How does an antibody grip a site that mixes exposed strand backbone, hydrophobic side chains and positive charge? Each calls for a different kind of partner, and all must be served by a few neighboring loops. The target here is YcfA from Alphaproteobacteria, a predicted RNA-binding protein of the HicA-like mRNA interferase family.

Target sequence: MLTSSREIIRRLEREGWTLVRVTGSHHVFKNPASGNTLVVPHPKKDLGKGLVRAIYKGAGWNPD

Starting antibody Fv: VH: EVQLVQSGAEVKKPGSSVKVSCKASGGTASIIAYSWVRQAPGQGLEWMGVIKLYDGDTNYAQKFQGRVTITADESTSTAYMELSSLRSEDTAVYYCAREEFLVLGPPVGGYWGQGTLVTVSS VL: NFMLTQPHSVSESPGKTVTISCTRSSGSISEYAVQWYQQRPGSAPTTVIYDNTKRQSGVPDRFSGSIDSSSNSASLTISGLKTEDEADYYCQSSDSSDDSYVFGGGTKLTVL

Co-folded model of the target and the binder:
């Protein structure tokens, strides 16, 4: 699993998610195809395992 | 549905420290941040700093850097703010504020404690 | 570094509509979420609007928030004004990813 916020965001953007708002360090991404939103804390070298799993689930990604 | 209850008012002498607590009840969010905000008599709101619970990282306003320490104890759902080297200008009401986010979904919003008056007098 | 500028005071009659502005000095108002807080005299602030337009639970739908990118500003609109709406109102936003928060100077709303 990707654990850095930078790598997670790069993948989200490659898959068409766009940054729509920031609140403090909390970056809100929206998938324009589905309308879903996802929150990624950024910048972080290493997001905790629980948070990474929740992001993977929200993005529709399979964990390694 | 989150409630924040702060510790009681304090009277302090110049040069001392104060530690204010903020106990949370309720809430189900996985991404939580606590900010501390103060308000001097007749003045507006002044942000002091933040702690993010998911990693314990803090950020402080430059004005308070070196004097403020923000901590949290997740086992008791309590955040703390300690301000050292108190001066009369630090007389204010100190508020905790909690922001909640869902990983999947929009931000949930924010909640405020009732405030803690700290009076610094010689 | 940026500032949020609010009018010092506004007034309006019961039943009417008021709009309180919040203008951002630098950076895009639409990129960083805007919150609005109400503070009645002698009381703690409470959240009215978060994430630009969303009402906190329990806030009446006569309170609304909006963003105007062309003027780089946010607005809090209160329709059907009631005397209990008399309070100080603060906007708040952030800059950069470092969790640096800024409050507007506050607007005193008087309901005449």
């Amino acid at each position: 699993m990707l654990t850095s916020s930078r790598e997670i965001i790069r993948r989200l953007e490659r898959e068409g998610w766009t940054l729509v708002r920031v609140t403090g360090s909390h970056h809100v991404f929206k998938n324009p195809a589905s309308g879903n939103t996802l929150v990624v804390p950024h910048p972080k070298k290493d997001l905790g395992k629980g948070l990474v799993r929740a992001i993977y689930k929200g993005a529709g990604w399979n964990p390694d | 549905e989150v409630q924040l209850v702060q510790s009681g008012a304090e009277v302090k002498k110049p040069g001392s420290s104060v530690k204010v607590s903020c106990k949370a009840s309720g809430g189900t969010a996985s991404i939580i941040a606590y900010s501390w905000v103060r308000q001097a008599p007749g003045q507006g709101l002044e942000w002091m700093g933040v702690i993010k619970l998911y990693d314990g990282d803090t950020n402080y306003a430059q004005k308070f850097q070196g004097r403020v320490t923000i901590t949290a104890d997740e086992s008791t759902s309590t955040a703390y703010m300690e301000l050292s080297s108190l001066r009369s200008e630090d007389t204010a009401v100190y508020y905790c504020a909690r922001e909640e986010f869902l990983v999947l979904g929009p931000p949930v919003g924010g909640y405020w404690g009732q405030g803690t008056l700290v009076t610094v007098s010689s | 570094n940026f500032m949020l500028t609010q009018p010092h005071s506004v007034s309006e009659s019961p039943g009417k509509t008021v709009t309180i502005s919040c203008t951002r000095s630098s950076g895009s108002i639409s990129e960083y979420a805007v919150q609005w807080y109400q503070q009645r005299p002698g009381s703690a602030p409470t959240t009215v609007i978060y994430d630009n337009t969303k009402r906190q639970s329990g806030v009446p739908d006569r309170f609304s928030g909006s963003i105007d990118s062309s003027s780089n500003s946010a607005s809090l609109t209160i329709s059907g004004l009631k005397t209990e709406d008399e309070a100080d109102y603060y906007c708040q936003s952030s800059d950069s990813s470092d969790d640096s928060y800024v409050f507007g100077g506050g607007t005193k709303l008087t309901v005449l």

Every structure and outcome below is computed, and none has been confirmed by experiment. Numbering runs sequentially along each chain rather than by an antibody scheme. Antibody residues are marked heavy or light, and all others belong to the target. Each step is compared with the reference, the best design up to that point.

Heavy Ala33 only grazes the target's His26. How would heavy A33D change the interaction?

Prediction: It likely wouldn't change it, so the starting design remains the reference. The aspartate rests against His26 and hydrogen-bonds to it, but the cost of taking a carboxylate out of water may cancel that gain.

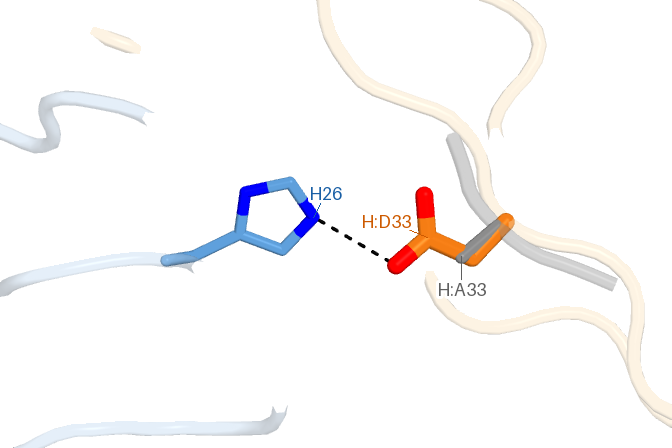
Heavy A33D is shown beside His26, with the old side chain gray, the new one orange and the target residue blue. Dashes in these pictures mark polar contacts in a single prediction; the text counts only contacts that most of the models share.

Heavy Leu104 lies against Gly58 in the target's helix, and light Glu31 pairs its backbone with that of Val22. Is heavy L104V + light E31L tolerated without loss of affinity?

Prediction: Yes, and modelled affinity improves greatly, making this the new reference. Light Leu31 keeps the backbone bond and adds packing against Leu19, Arg21 and Val22, while heavy Val104 makes only glancing contacts. Covering the strand's nonpolar surface with leucine is a plausible cause, though neither substitution is tested alone.

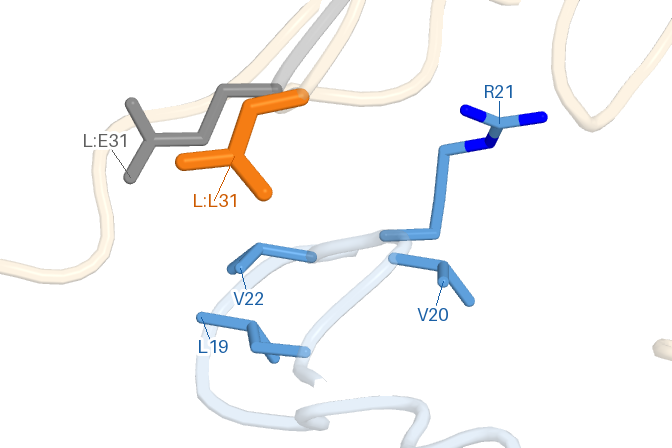
Light E31L is shown with target Leu19, Val20, Arg21 and Val22.

Heavy Ser30 has no lasting contact, heavy Ala33 grazes His26, light Ser96 brushes the region around His27, and light Asp99 hydrogen-bonds to the Ser25 backbone. Would dropping heavy S30D + heavy A33D + light S96H + light D99N from the panel mean missing a better binder?

Prediction: Yes, it is expected to bind better, and all four substitutions enter the reference. Heavy Asp30 skims Leu51, heavy Asp33 bonds to His26, and light His96 meets His27. Light Asn99 keeps the bond to Ser25 and also packs there, while heavy Asp57 loses its salt bridge to Lys44. A closer fit around the Ser25 loop may help, but the credit cannot be divided.

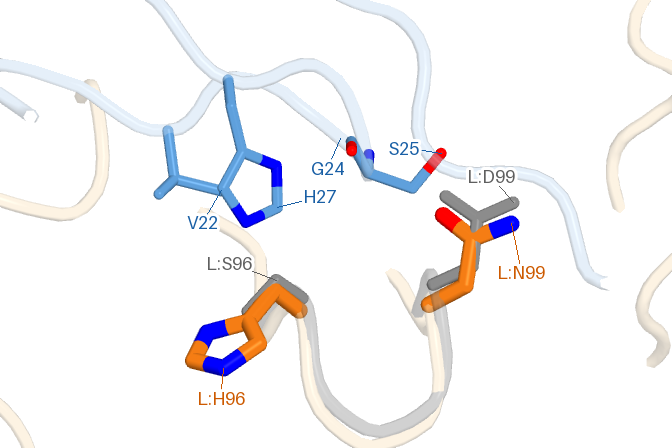
Light S96H + light D99N is shown with target Val22, Gly24, Ser25 and His27.

Light Tyr101 rests on Gly24. How would light Y101F change the interaction?

Prediction: Probably very little, and the reference stands. Phenylalanine, lacking the hydroxyl, holds no stable contact with the target, which suggests that touching Gly24 contributes little.

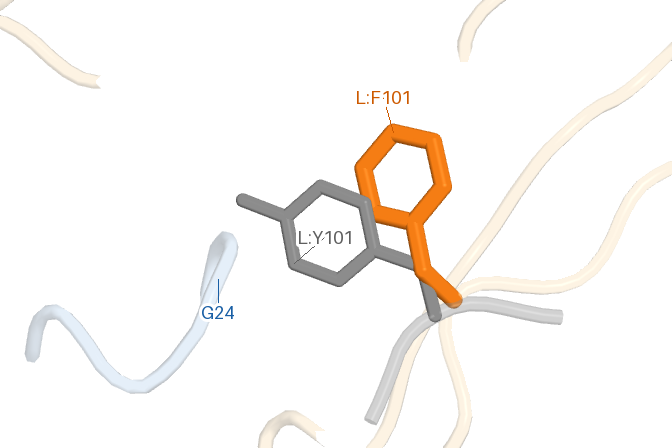
Light Y101F is shown with target Gly24.

Is light Y101R, which replaces that same ring on Gly24 with a charged side chain, tolerated without loss of affinity?

Prediction: Yes, with computed affinity about unchanged, and the reference keeps its tyrosine. Arginine just reaches Gly24, and heavy Asp57 regains its salt bridge to Lys44. With two such different replacements accepted, the position appears permissive.

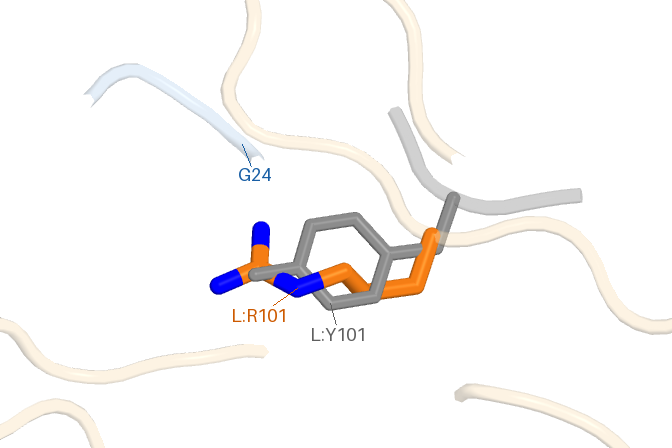
Light Y101R is shown with target Gly24.

Heavy Phe101 covers Thr23 and His26, while light Asn52 brushes Arg21. Would leaving out heavy F101S + light N52Q mean missing a better binder?

Prediction: No, modelled binding declines, and the pair is set aside. Heavy Ser101 touches and hydrogen-bonds to His26 but no longer covers Thr23, and light Gln52 settles against Arg21. The lost aromatic surface may outweigh these new contacts, though the step does not separate the two substitutions.

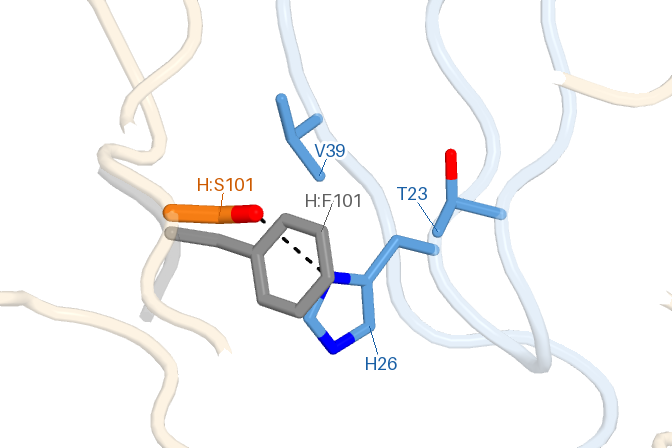
Heavy F101S is shown with target Thr23, His26 and Val39.

Heavy Asp30 only skims Leu51. How would heavy D30I change the interaction?

Prediction: It would weaken it, so aspartate stays. Isoleucine finds no steady partner despite the leucine nearby. The contacts do not explain the decline, though an exposed position may simply suit a polar residue better.

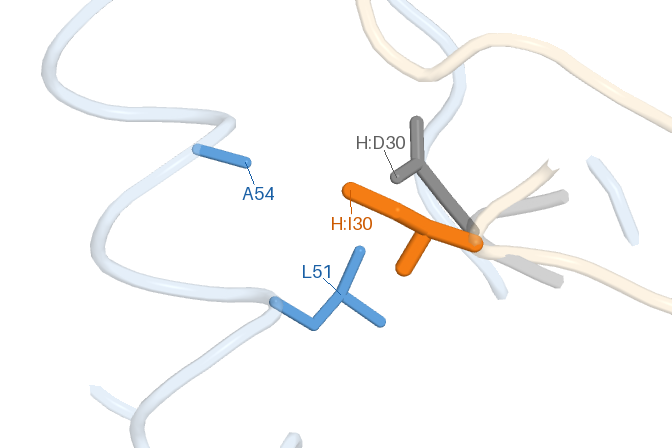
Heavy D30I is shown with target Leu51 and Ala54.

Heavy Ile31 nestles among His26, Val39 and Pro41, and heavy Asp33 bonds to His26. Heavy Asp30 and heavy Asp55 lightly touch Leu51 and Pro43, respectively. Is heavy D30S + I31V + D33N + D55E tolerated without loss of affinity?

Prediction: No, expected affinity falls sharply, and the reference is retained. The variant cannot be placed reliably on the target, so there are no trustworthy new contacts to read, and no single substitution can be blamed.

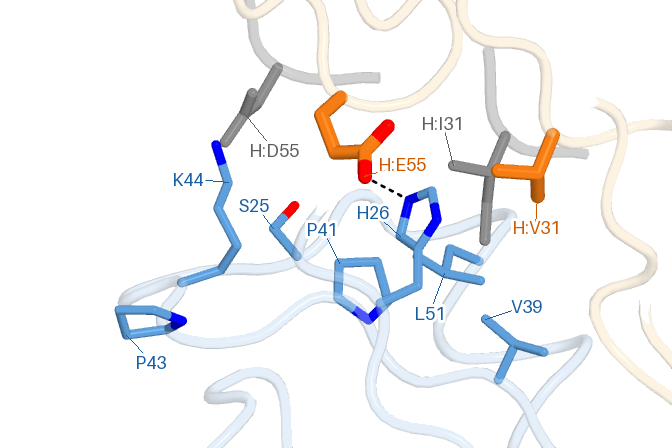
Heavy D55E + I31V is shown with target residues including His26, Val39, Pro41, Pro43 and Lys44.

Heavy Asp33 both touches His26 and hydrogen-bonds to it. Would skipping heavy D33E mean missing a better binder?

Prediction: No, binding is predicted to weaken, and aspartate is kept. Glutamate preserves the His26 contacts and adds a bond to Ser25, while light Ser30 loses its backbone bond to Arg21. The longer side chain may shift the fit, a reminder that an extra hydrogen bond need not be a net gain.

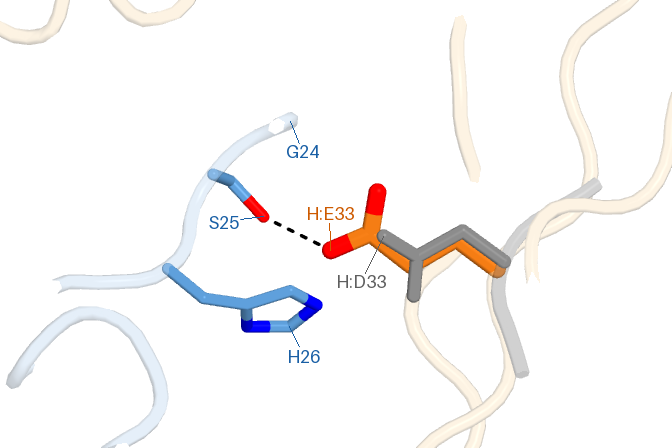
Heavy D33E is shown with target Gly24, Ser25 and His26.

Light His96 leans on His27. How would light H96T change the interaction?

Prediction: It would likely stay about the same, and so histidine remains in the reference. Threonine lies against Val22 instead, apparently trading one contact for another of similar worth.

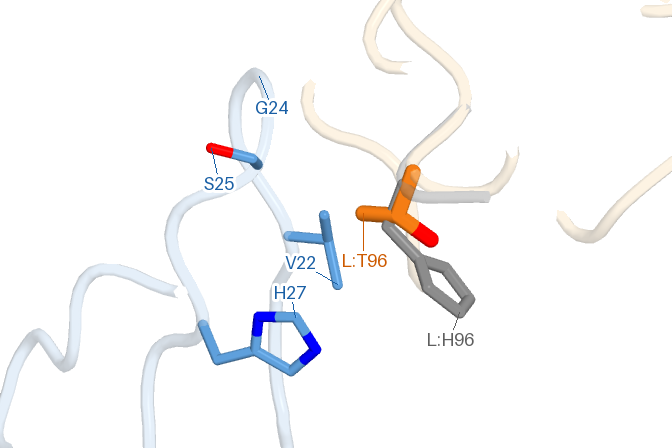
Light H96T is shown with target Val22, Gly24, Ser25 and His27.

Heavy Pro106, in the CDR-H3 loop, makes no consistent contact with the target. Is heavy P106G tolerated without loss of affinity?

Prediction: Yes, computed affinity even improves, and glycine joins the reference. It only brushes Thr37 and Val39, but heavy Gly105 gains a backbone-to-backbone bond with Thr37 and heavy Pro107 now meets Val28. Removing the rigid proline ring probably lets the loop settle along the target's strand.

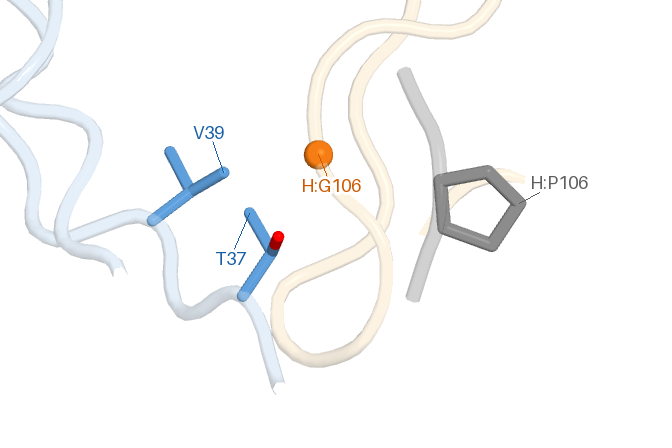
Heavy P106G is shown with target Thr37 and Val39, the old binder overlaid on the new pose.

Heavy Val103 pairs its backbone with Val39 and tucks against Leu51, Ala54 and Ile55. Would omitting heavy V103M mean missing a better binder?

Prediction: No, modelled binding is far weaker, and valine stays. Methionine keeps the same partners, but heavy Ile31 loses Leu51 and heavy Pro107 loses Val28. A longer side chain may be too much for this space and push its neighbors away.

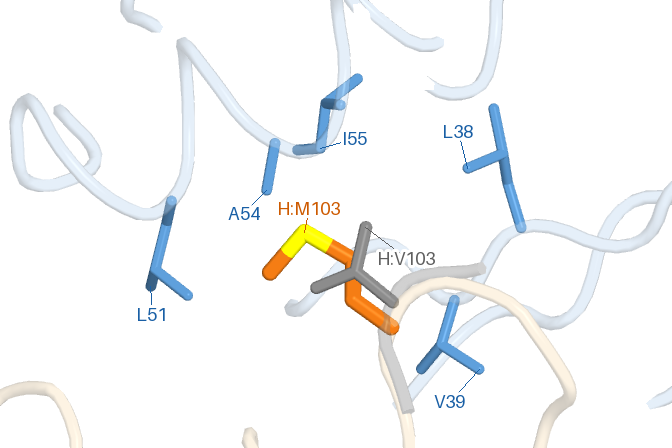
Heavy V103M is shown with target Leu38, Val39, Leu51, Ala54 and Ile55.

Heavy Asp57 grazes Lys44, heavy Val103 sits against the helix, heavy Gly105 bonds to the Thr37 backbone, and light Leu31 covers Leu19, Arg21 and Val22. How would heavy D57R + heavy V103I + heavy G105D + light L31N change the interaction?

Prediction: It would weaken it greatly, so none is carried forward. Heavy Arg57 bonds to the Pro43 backbone, and heavy Ile103 keeps valine's contacts. However, heavy Asp105 loses the Thr37 bond, light Asn31 retains only its backbone bond, and heavy Ile31 leaves Val39 and Leu51. These losses probably add up, though their shares are unknown.

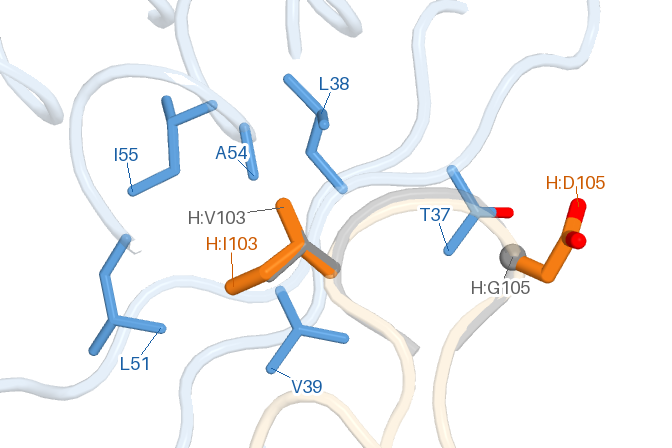
Heavy V103I + G105D is shown with target Thr37, Leu38, Val39, Leu51, Ala54 and Ile55.

Is heavy V103W, at the valine that bonds to Val39 and contacts Leu51, Ala54 and Ile55, tolerated without loss of affinity?

Prediction: No, predicted affinity drops steeply, and the reference holds. Tryptophan keeps the backbone bond but exchanges Ile55 for Pro41. Heavy Ile31 loses Pro41 and Leu51, and heavy Tyr54 loses Leu47. As with methionine, added bulk seems to disturb the surrounding packing.

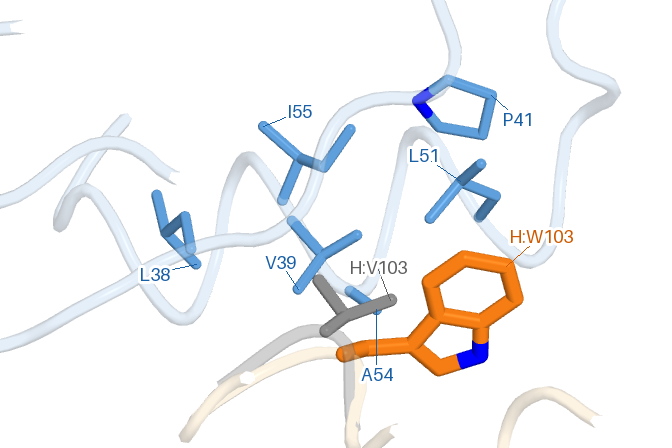
Heavy V103W is shown with target Leu38, Val39, Pro41, Leu51, Ala54 and Ile55.

Light Tyr32 lies against Val22. Would passing over light Y32L mean missing a better binder?

Prediction: Yes, it is expected to bind better and becomes the reference. Leucine keeps the Val22 contact, and light Ser30 recovers its backbone bond to Arg21. The smaller side chain may let the CDR-L1 loop sit more snugly on the strand.

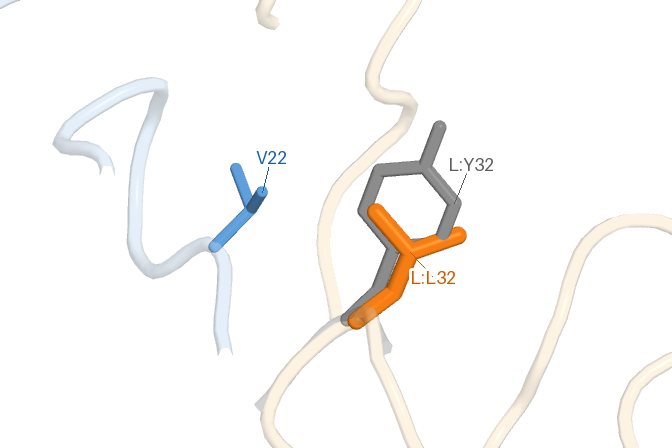
Light Y32L is shown with target Val22.

The best design overall carries heavy S30D + A33D + L104V + P106G and light E31L + Y32L + S96H + D99N. It is predicted to bind far better than the start, with a confidently modelled interface.

Its sequence: VH: EVQLVQSGAEVKKPGSSVKVSCKASGGTADIIDYSWVRQAPGQGLEWMGVIKLYDGDTNYAQKFQGRVTITADESTSTAYMELSSLRSEDTAVYYCAREEFLVVGGPVGGYWGQGTLVTVSS VL: NFMLTQPHSVSESPGKTVTISCTRSSGSISLLAVQWYQQRPGSAPTTVIYDNTKRQSGVPDRFSGSIDSSSNSASLTISGLKTEDEADYYCQSSDHSDNSYVFGGGTKLTVL

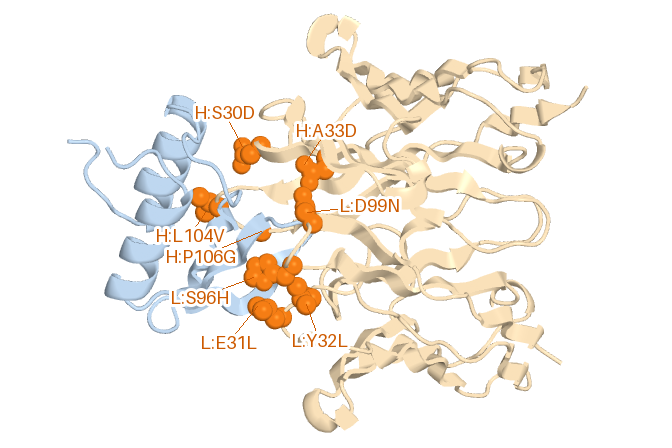
The whole final complex shows the target in pale blue and the binder in pale orange, with side chains that differ from the start as orange spheres.

What, then, does this target want from a binder? The predictions favor backbone pairing with two of its strands, supported by well-fitted hydrophobic side chains. Light Leu31 and light Ala33 bond to the Val22 backbone, with leucines at light 31 and 32 covering the adjacent surface. Heavy Val103 and heavy Gly105 pair with Val39 and Thr37, helped by a flexible glycine at heavy 106, while the compact valine fits against the helix.

Around these anchors, the favored design keeps heavy Ile31 and the rings of heavy Tyr54 and heavy Phe101 for packing, and a short aspartate at heavy 33 for His26. Acidic residues meet the positive charges, with light Asp51 facing Arg21 and heavy Asp55 and heavy Asp57 facing Lys44. Light 96 and light 101 appear to allow variety.

The predictions argue against methionine or tryptophan at heavy 103, glutamate at heavy 33 and isoleucine at heavy 30. Less certainly, since the evidence comes from combined substitutions, they discourage removing the ring at heavy 101 or placing polar side chains at light 31 and heavy 105.